# Mutating a minibinder against a Pam3 plug gp18 domain protein

The target is the cyanophage baseplate Pam3 plug gp18 domain-containing protein from Fusobacteriaceae, or possibly one domain of it.

Target sequence: MLLTKIKLNKRLIPSKIELIIQDEIFYLGFTYNLYDERVYIDLYDKNDNLLQGQEPVILSMPLWSRFQFDVAGNIKKGFPKALIIPNFADSSRVDNINFSNISDVELYIQELVLNE

Starting binder: MDEAIAELARLLEGFVQRSDEETREEYLEEFVRAFLAVAKSLKPKSPEELERMRAIWKAEAERNAKSEEALEFFLELIDEVYDNYQ

Folding the sequences together gives this model.
């Protein structure tokens, strides 16, 4: 299993970026909430349909996991076949992720093999 | 494979070790579902490989744990997943 990384930055807000995961296209949209100071990510499919919105970027917390995986850990149809984990590029940092430090954050992407 | 399990164990356990208790409780379901997805993706091909994977997860949990509570949580989850693995 290969772990890949995508570097984030403030210029992504508000914008979309393209991800290709196991030959499937997804888009990530980034927004910022001034009141809680958190960065949020919206997930879109290849046809620009919203799969899941307003996921907060929390240090080490896999994105969309409650929506991406069912209670048994199966990947829901249409969702990315990968675990996506936000973390600082400097692994010694443990600060809460917010708009001011989002440019120091990477998304770690671990592709998942489907069970059949 | 062993390096992949070690890195994922650090990344997944880091949430519990870096979050306060309120944050862990709020996002527990997401965390458990992610772990189950990883365990299913790391499909053991024999009973021996299954026990080796269990041992690696546990060793990394013990190495990375900063609290007894976090360690107990991960050890129990690992055992529950691998005790019921087909």
């Amino acid at each position: 299993m290969l772990l890949t990384k995508i570097k984030l930055n403030k210029r992504l807000i508000p914008s979309k970026i393209e991800l290709i995961i196991q030959d499937e296209i997804f888009y990530l949209g980034f927004t910022y909430n001034l009141y809680d100071e958190r960065v949020y990510i919206d997930l879109y499919d290849k046809n620009d349909n919203l799969l899941q919105g307003q996921e907060p970027v929390i240090l080490s917390m896999p994105l969309w996991s409650r929506f991406q995986f069912d209670v048994a850990g199966n990947i829901k149809k249409g969702f990315p076949k990968a675990l996506i984990i936000p973390n600082f590029a400097d692994s010694s940092r443990v600060d809460n992720i917010n708009f001011s430090n989002i440019s120091d954050v990477e998304l770690y992407i671990q592709e998942l093999v489907l069970n059949e | 494979m062993d390096e992949a399990i070690a890195e994922l164990a650090r990344l997944l356990e880091g949430f519990v070790q870096r979050s306060d208790e309120e944050t862990r409780e709020e996002y527990l379901e997401e965390f458990v579902r992610a772990f189950l997805a990883v365990a299913k993706s790391l499909k053991p091909k024999s009973p021996e490989e299954l026990e080796r994977m269990r041992a690696i997860w546990k060793a990394e949990a013990e190495r990375n744990a900063k609290s007894e509570e976090a360690l107990e949580f991960f050890l129990e989850l690992i055992d529950e997943v691998y005790d019921n693995y087909q």

All structures and binding changes here are computed predictions rather than measurements.

## Helix 2 and the target loops

Problem: The binder's A34, in helix 2, rests against target P62 and F69. Is A34G predicted to bind more strongly than the parent (the best design so far, here the starting binder)?

Solution: No, the two are predicted to be equivalent, so the parent stays. G34 only grazes target S65, F69 and L83. New contacts from binder E30 and V38 may offset the missing methyl group.

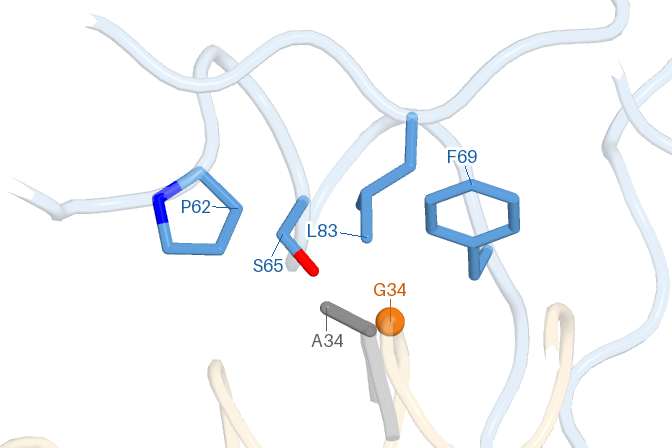
A34G near target P62, S65, F69 and L83, with the old side chain gray, the new one orange and target residues blue. Dashes in these pictures mark polar contacts in a single prediction; the text follows the consensus of the predictions, so the two can differ.

Problem: Binder F15 in helix 1 touches target M61. In helix 2, E30 touches target M61, S65 and R66, and S41 touches target L112. Is a gain, a loss or no change expected from F15R/E30A/S41E?

Solution: A large predicted loss, with no reliable placement of the binder. Putting charges beside hydrophobic residues while trimming E30 may be costly, but the three effects cannot be separated.

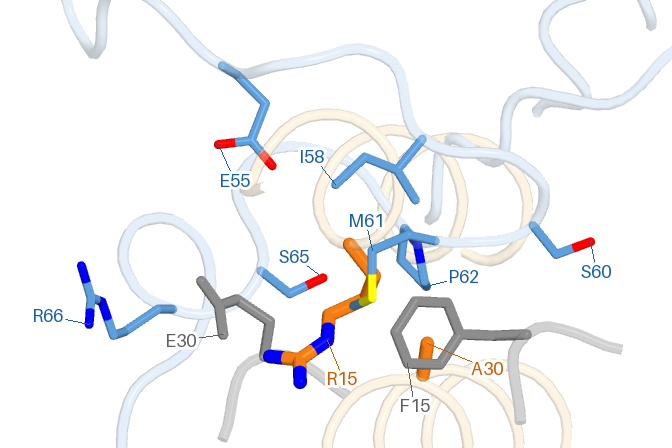
F15R and E30A, laid onto the parent's pose, near target M61, S65 and R66.

Problem: Binder G14 grazes target S60, and L42 touches target M1. Binder R33 hydrogen-bonds to the backbone of target R66 and F69 and lies along target F69, D70 and V71. True or false: G14N/R33A/L42F is predicted to bind less well than the parent.

Solution: True, far less well, and its modelled position is uncertain. Alanine cannot make arginine's side-chain hydrogen bonds, which is one possible cause.

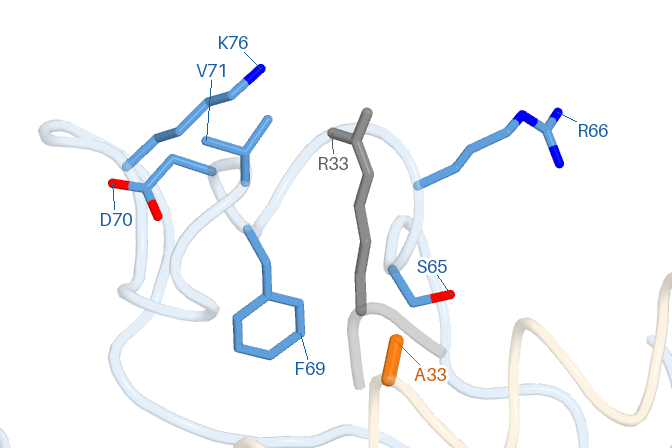
R33A beside target R66, F69, D70 and V71.

Problem: R18E/R33Y/K40F changes that same arginine, along with binder R18, which touches target L59 and V94, and K40, which brushes target A72 and N74. Explain briefly how this changes predicted binding.

Solution: It erodes predicted binding severely, leaving no trustworthy complex. Tyrosine may be a poor substitute for R33 at the target's backbone, though the charge reversal at 18 or the ring at 40 could equally be responsible.

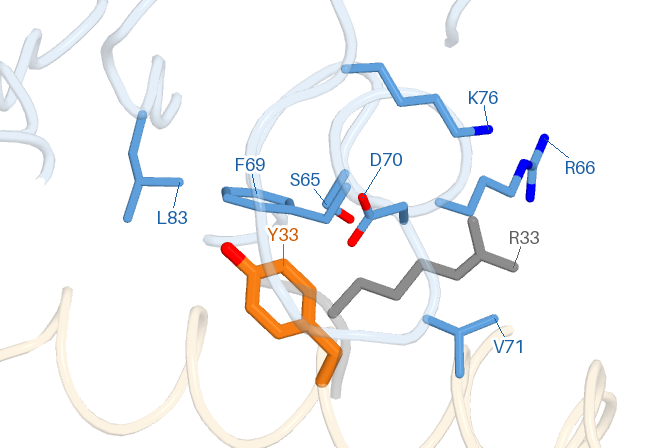
R33Y beside target R66, F69, D70 and V71.

Problem: Binder E30 lies against target M61, S65 and R66. Should E30D, which shortens it by one carbon, be considered a predicted gain-of-binding variant?

Solution: Yes, it gains binding in the model and becomes the parent. D30 still touches target M61, and now forms a salt bridge with target R66 and a backbone hydrogen bond to target S65. The shorter acid probably positions its charge better for the arginine.

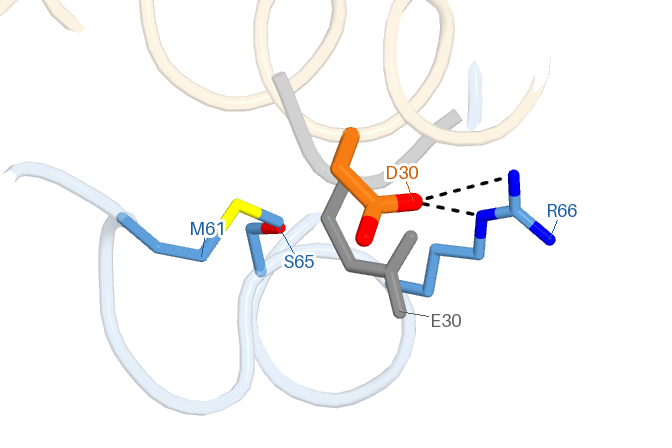
E30D with target M61, S65 and R66.

## Helix 1 and the edges of the interface

Problem: Binder E21, in the loop after helix 1, has no consistent contact with the target. Should I prioritize E21P when choosing which binders to make?

Solution: There is no particular reason to, as predicted binding is essentially unchanged and the parent stays. P21 also remains clear of the target, and the loop seems to tolerate its rigidity.

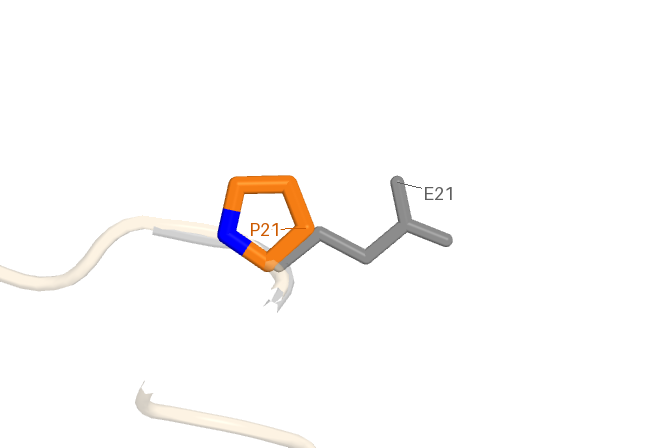
E21P, with no target residue close enough to be drawn.

Problem: In helix 1, binder A4 grazes target Q110, and G14 grazes target L59, S60 and V94. Binder L11 touches target I85, N87 and Y108 and makes a backbone hydrogen bond to target S60. Is A4E/L11F/G14N a stronger predicted binder than the parent?

Solution: Yes, it is predicted to be stronger, and all three mutations carry forward. F11 covers target L3, I85, Y108 and Q110, while binder F15 gains target I85, N87 and Y108. E4 only skims target M1, and N14 has no steady partner. Aromatic packing on the target's strands is a plausible explanation, although L11F is not isolated here.

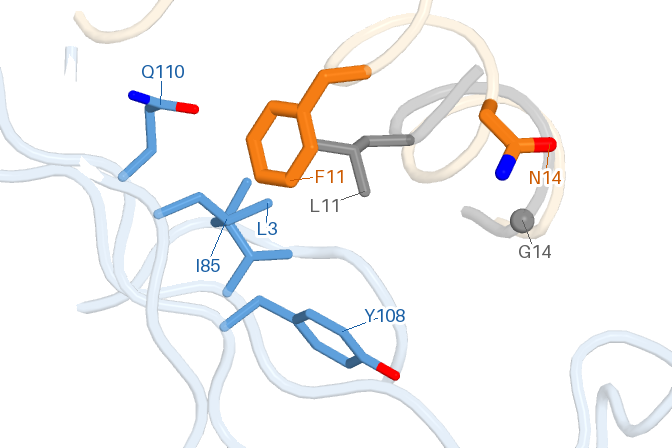
L11F and G14N, with the old binder laid onto the new pose, near target L3, I85, Y108 and Q110.

Problem: Binder L42, at the end of helix 2, touches target M1. Does the model give a gain, a loss or no change for L42M?

Solution: No real change in predicted binding, so L42 stays. M42 meets target M1 only lightly, while helix 1 trades some contacts for others. This peripheral site appears to accept either hydrophobic side chain.

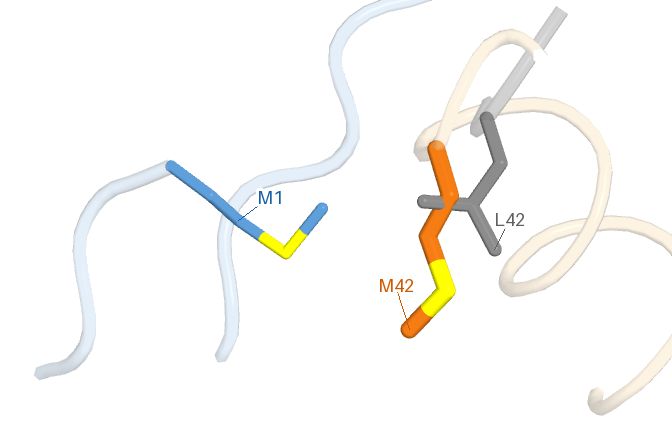
L42M next to target M1.

Problem: Binder F15 lies on target I85, N87 and Y108, with a backbone hydrogen bond to target S60. Binder K40 runs along target A72, G73 and N74. True or false: F15G/K40V is expected to bind less well than the parent.

Solution: True, predicted binding weakens. The binder shifts, with G15 just brushing target L59, S60 and M61, and V40 just reaching lysine's former partners. Both replacements are smaller and probably leave too little surface in contact.

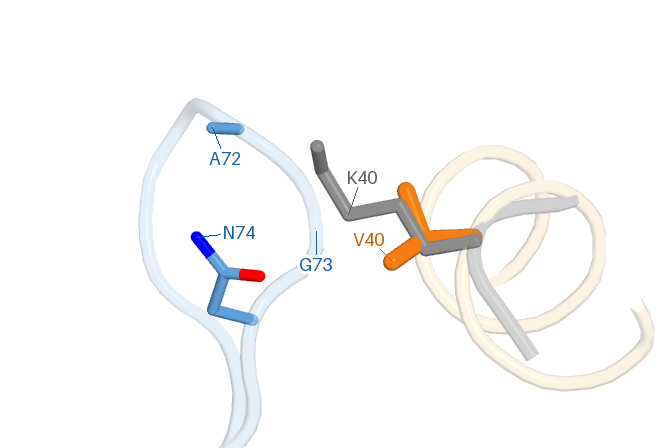
K40V beside target A72, G73 and N74.

## Around target I58 and M61

Problem: Binder Y27, early in helix 2, leans on target I58 and M61. What does Y27K do to predicted binding?

Solution: It erodes predicted binding, and the parent stays. K27 keeps target M61 but loses I58, and binder F15 gives up its contacts with target S60 and I85. Lysine may cover this hydrophobic patch less well than a ring, at least in this setting.

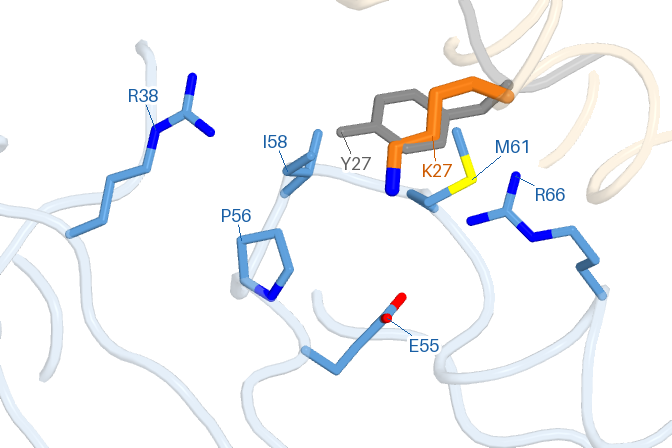
Y27K near target I58, M61 and R66.

Problem: E21P/Y27K pairs that replacement of the binder's tyrosine with proline at the non-contacting loop position. Should it be considered a predicted gain-of-binding variant?

Solution: Yes, it gains predicted binding and becomes the parent, although neither mutation helped when tried singly. K27 touches target M61 and sits near the like charge of target R66, while P21 touches nothing steadily. Binder A34 and A37 gain target F69 and G73, respectively. Proline might alter how helix 2 settles, but the contacts do not really explain the reversal.

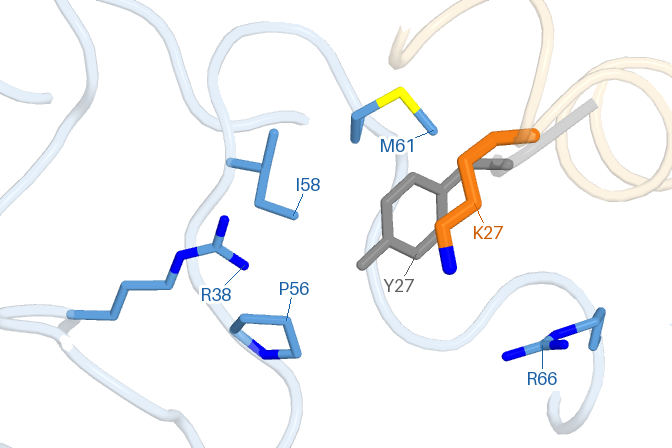
Y27K, in the E21P/Y27K variant, near target I58, M61 and R66.

## The target strands and their flanking loops

Problem: Binder F15 still lies on target I85, N87 and Y108, and A37 in helix 2 touches target F69 and G73. Going by the prediction, should I prioritize F15Q/A37H?

Solution: Yes, predicted binding rises, and this is the new parent. Q15 keeps target I85, Y108 and the backbone bond to S60, and adds side-chain and backbone hydrogen bonds with target N87. H37 rests on target F69. The binder shifts, bringing its F11 onto target I85 and I109 and its L8 onto target L112. Glutamine seems to suit this partly polar site, but the two mutations share the credit.

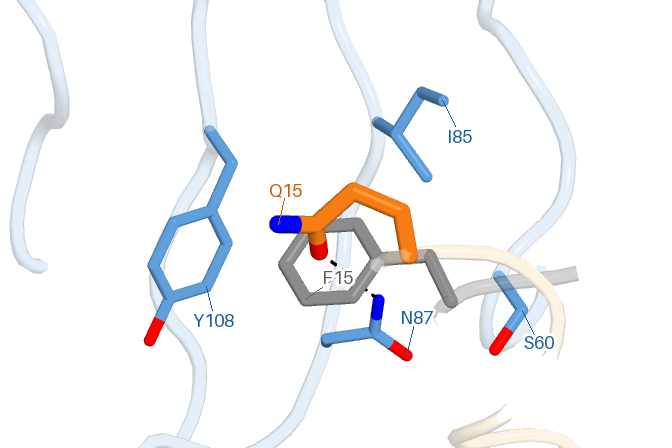
F15Q among target S60, I85, N87 and Y108.

Problem: Binder R18 now touches target N87 and S91 and hydrogen-bonds to target Y108. Binder H37 contacts target F69, and E25 has no steady partner. Is R18S/E25R/H37A predicted to be a stronger binder than the parent?

Solution: No, it is predicted to be far weaker, with no dependable docking. Serine is probably too short to do arginine's job, though the other two mutations may contribute.

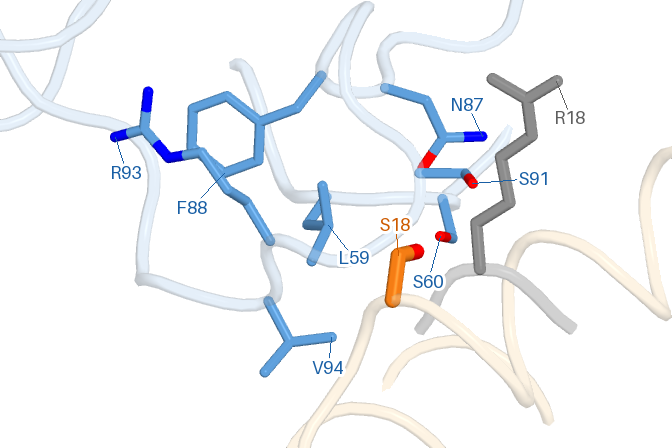
R18S, laid onto the parent's pose, near target N87, S91 and V94.

Problem: Binder Q15 hydrogen-bonds with target S60 and N87, and D20 in the loop touches target V94. Do you expect a gain, a loss or no change from Q15N/D20N?

Solution: A large predicted loss, and the model cannot place the binder with confidence. Asparagine keeps the amide but is one carbon shorter, so it may fall short of target N87. Removing the charge of D20 could also matter.

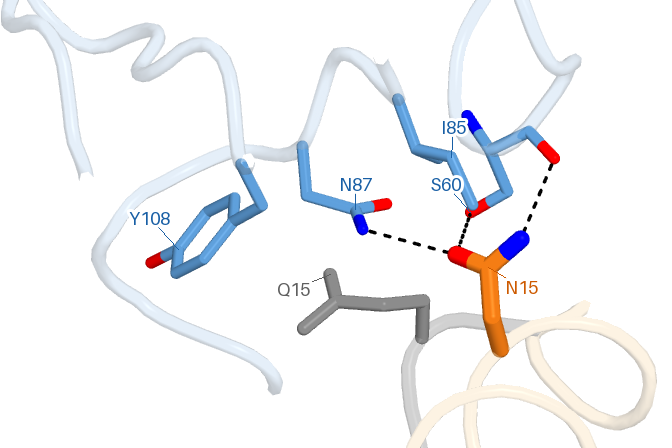
Q15N among target S60, I85, N87 and Y108.

Problem: Binder V16 grazes target S60, K27 now only grazes target I58, and D20 touches target V94. True or false: the conservative variant V16I/D20E/K27R is predicted to bind less well than the parent.

Solution: True, modelled binding drops. I16 still just reaches target S60, R27 meets target M61, and E20 loses target V94. The binder shifts, taking its F11 off target I85 and I109 and its L8 off target L112, which likely outweighs the new contacts.

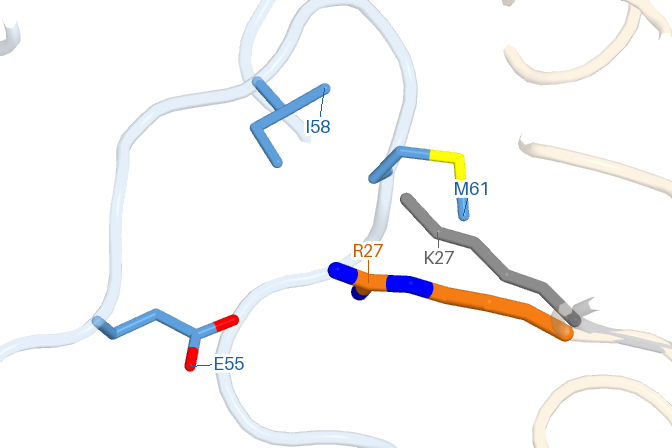
K27R, with the old binder laid onto the new pose, near target E55, I58 and M61.

Problem: Binder F11 spans target L83, I85, Y108, I109 and Q110, Q15 bonds to target N87, and H37 touches target F69. How does restoring the starting residues with F11L/Q15F/H37A change predicted binding?

Solution: It erodes predicted binding. In a shifted pose, L11 touches only target L3, F15 keeps target S60 and Y108 but loses I85 and N87, and A37 meets target F69 and G73. Helix 1's reduced hold on the strands is the likely cause.

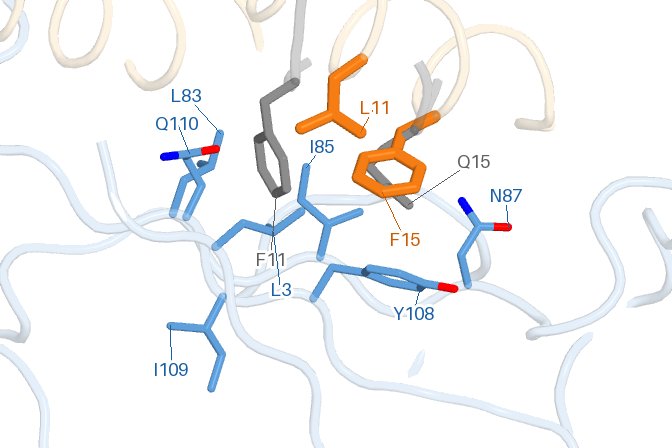
F11L and Q15F near target L3, I85, N87 and Y108.

Problem: Binder E4 and K27 make only glancing contact, with target N115 and I58 respectively. Should E4M/K27H count as a predicted gain-of-binding variant?

Solution: No, it suffers a large predicted loss of binding. M4 grazes target V113, H27 touches target M61, and binder R18 loses its hydrogen bond to target Y108. These modest changes do not account for so steep a fall.

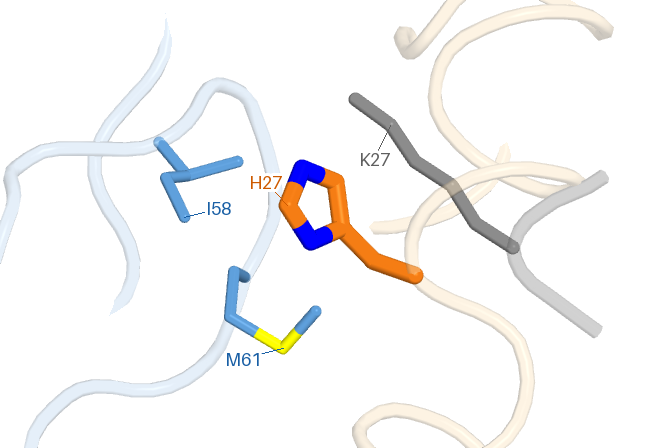
K27H near target I58 and M61.

Problem: Binder Q15 lies against target I85 and Y108 and hydrogen-bonds with target S60 and N87. On predicted binding, should I prioritize Q15F by itself?

Solution: No, deprioritize it, as predicted binding falls sharply and no convincing complex emerges. This isolates glutamine's importance in the parent, probably through its bonding to target N87. The dependence is contextual, since phenylalanine serves in earlier parents and the loss is smaller in F11L/Q15F/H37A.

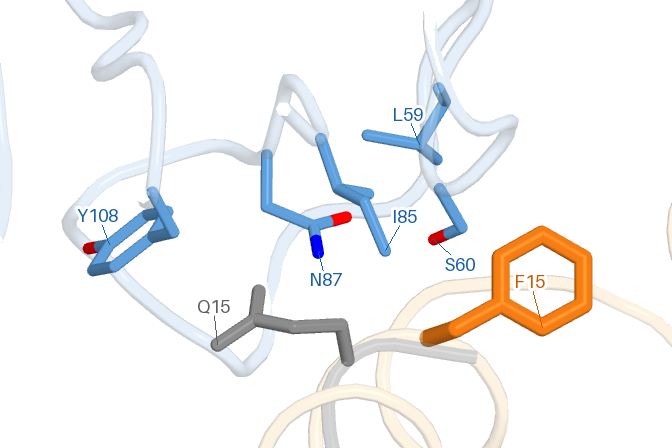
Q15F, laid onto the parent's pose, near target S60, I85, N87 and Y108.

## What the target wants from a binder

The best design overall is the starting binder with A4E/L11F/G14N/F15Q/E21P/Y27K/E30D/A37H. It is predicted to bind far better than the start, through a confidently modelled interface.

Final binder: MDEEIAELARFLENQVQRSDPETREEKLEDFVRAFLHVAKSLKPKSPEELERMRAIWKAEAERNAKSEEALEFFLELIDEVYDNYQ

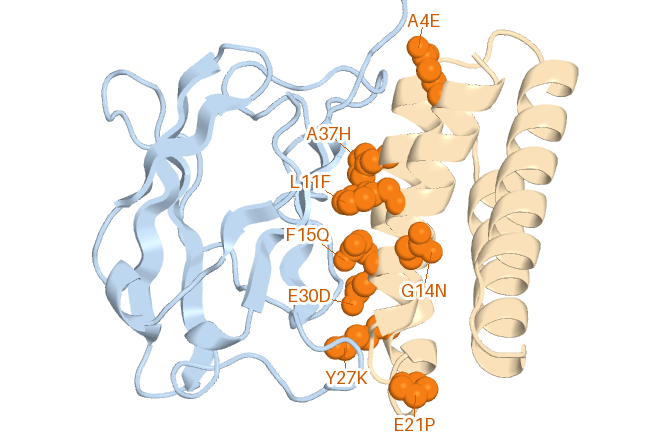
The final complex, with the target pale blue, the binder pale orange and side chains that differ from the start as orange spheres.

On helix 1, the predictions favor hydrophobic side chains against the target's strands: an aromatic ring at binder position 11, spanning target L83, I85 and Y108 through Q110, supported by leucines at 8 and 12. Beside these they favor long polar residues, with binder Q15 hydrogen-bonding to target N87 and binder R18 to target Y108. Position 15 has the clearest evidence, as the others are untested or changed only in combination.

On helix 2, they favor a short acid at 30, although in the final model it touches target M61 without the earlier salt bridge to target R66. Binder F31, A34, H37 and V38 cover target M61, P62, F69 and L83, and binder K43 hydrogen-bonds to target N74. Lysine at 27 is favored only together with proline at 21, while positions 34 and 42 tolerate the modest changes tried.

The predictions argue against shortening Q15 or restoring its ring in this design. They also discourage replacing binder R18, D20 or R33, though that evidence comes only from combined mutations. Above all, they favor judging each mutation in its own parent, because small changes can reseat the whole binder.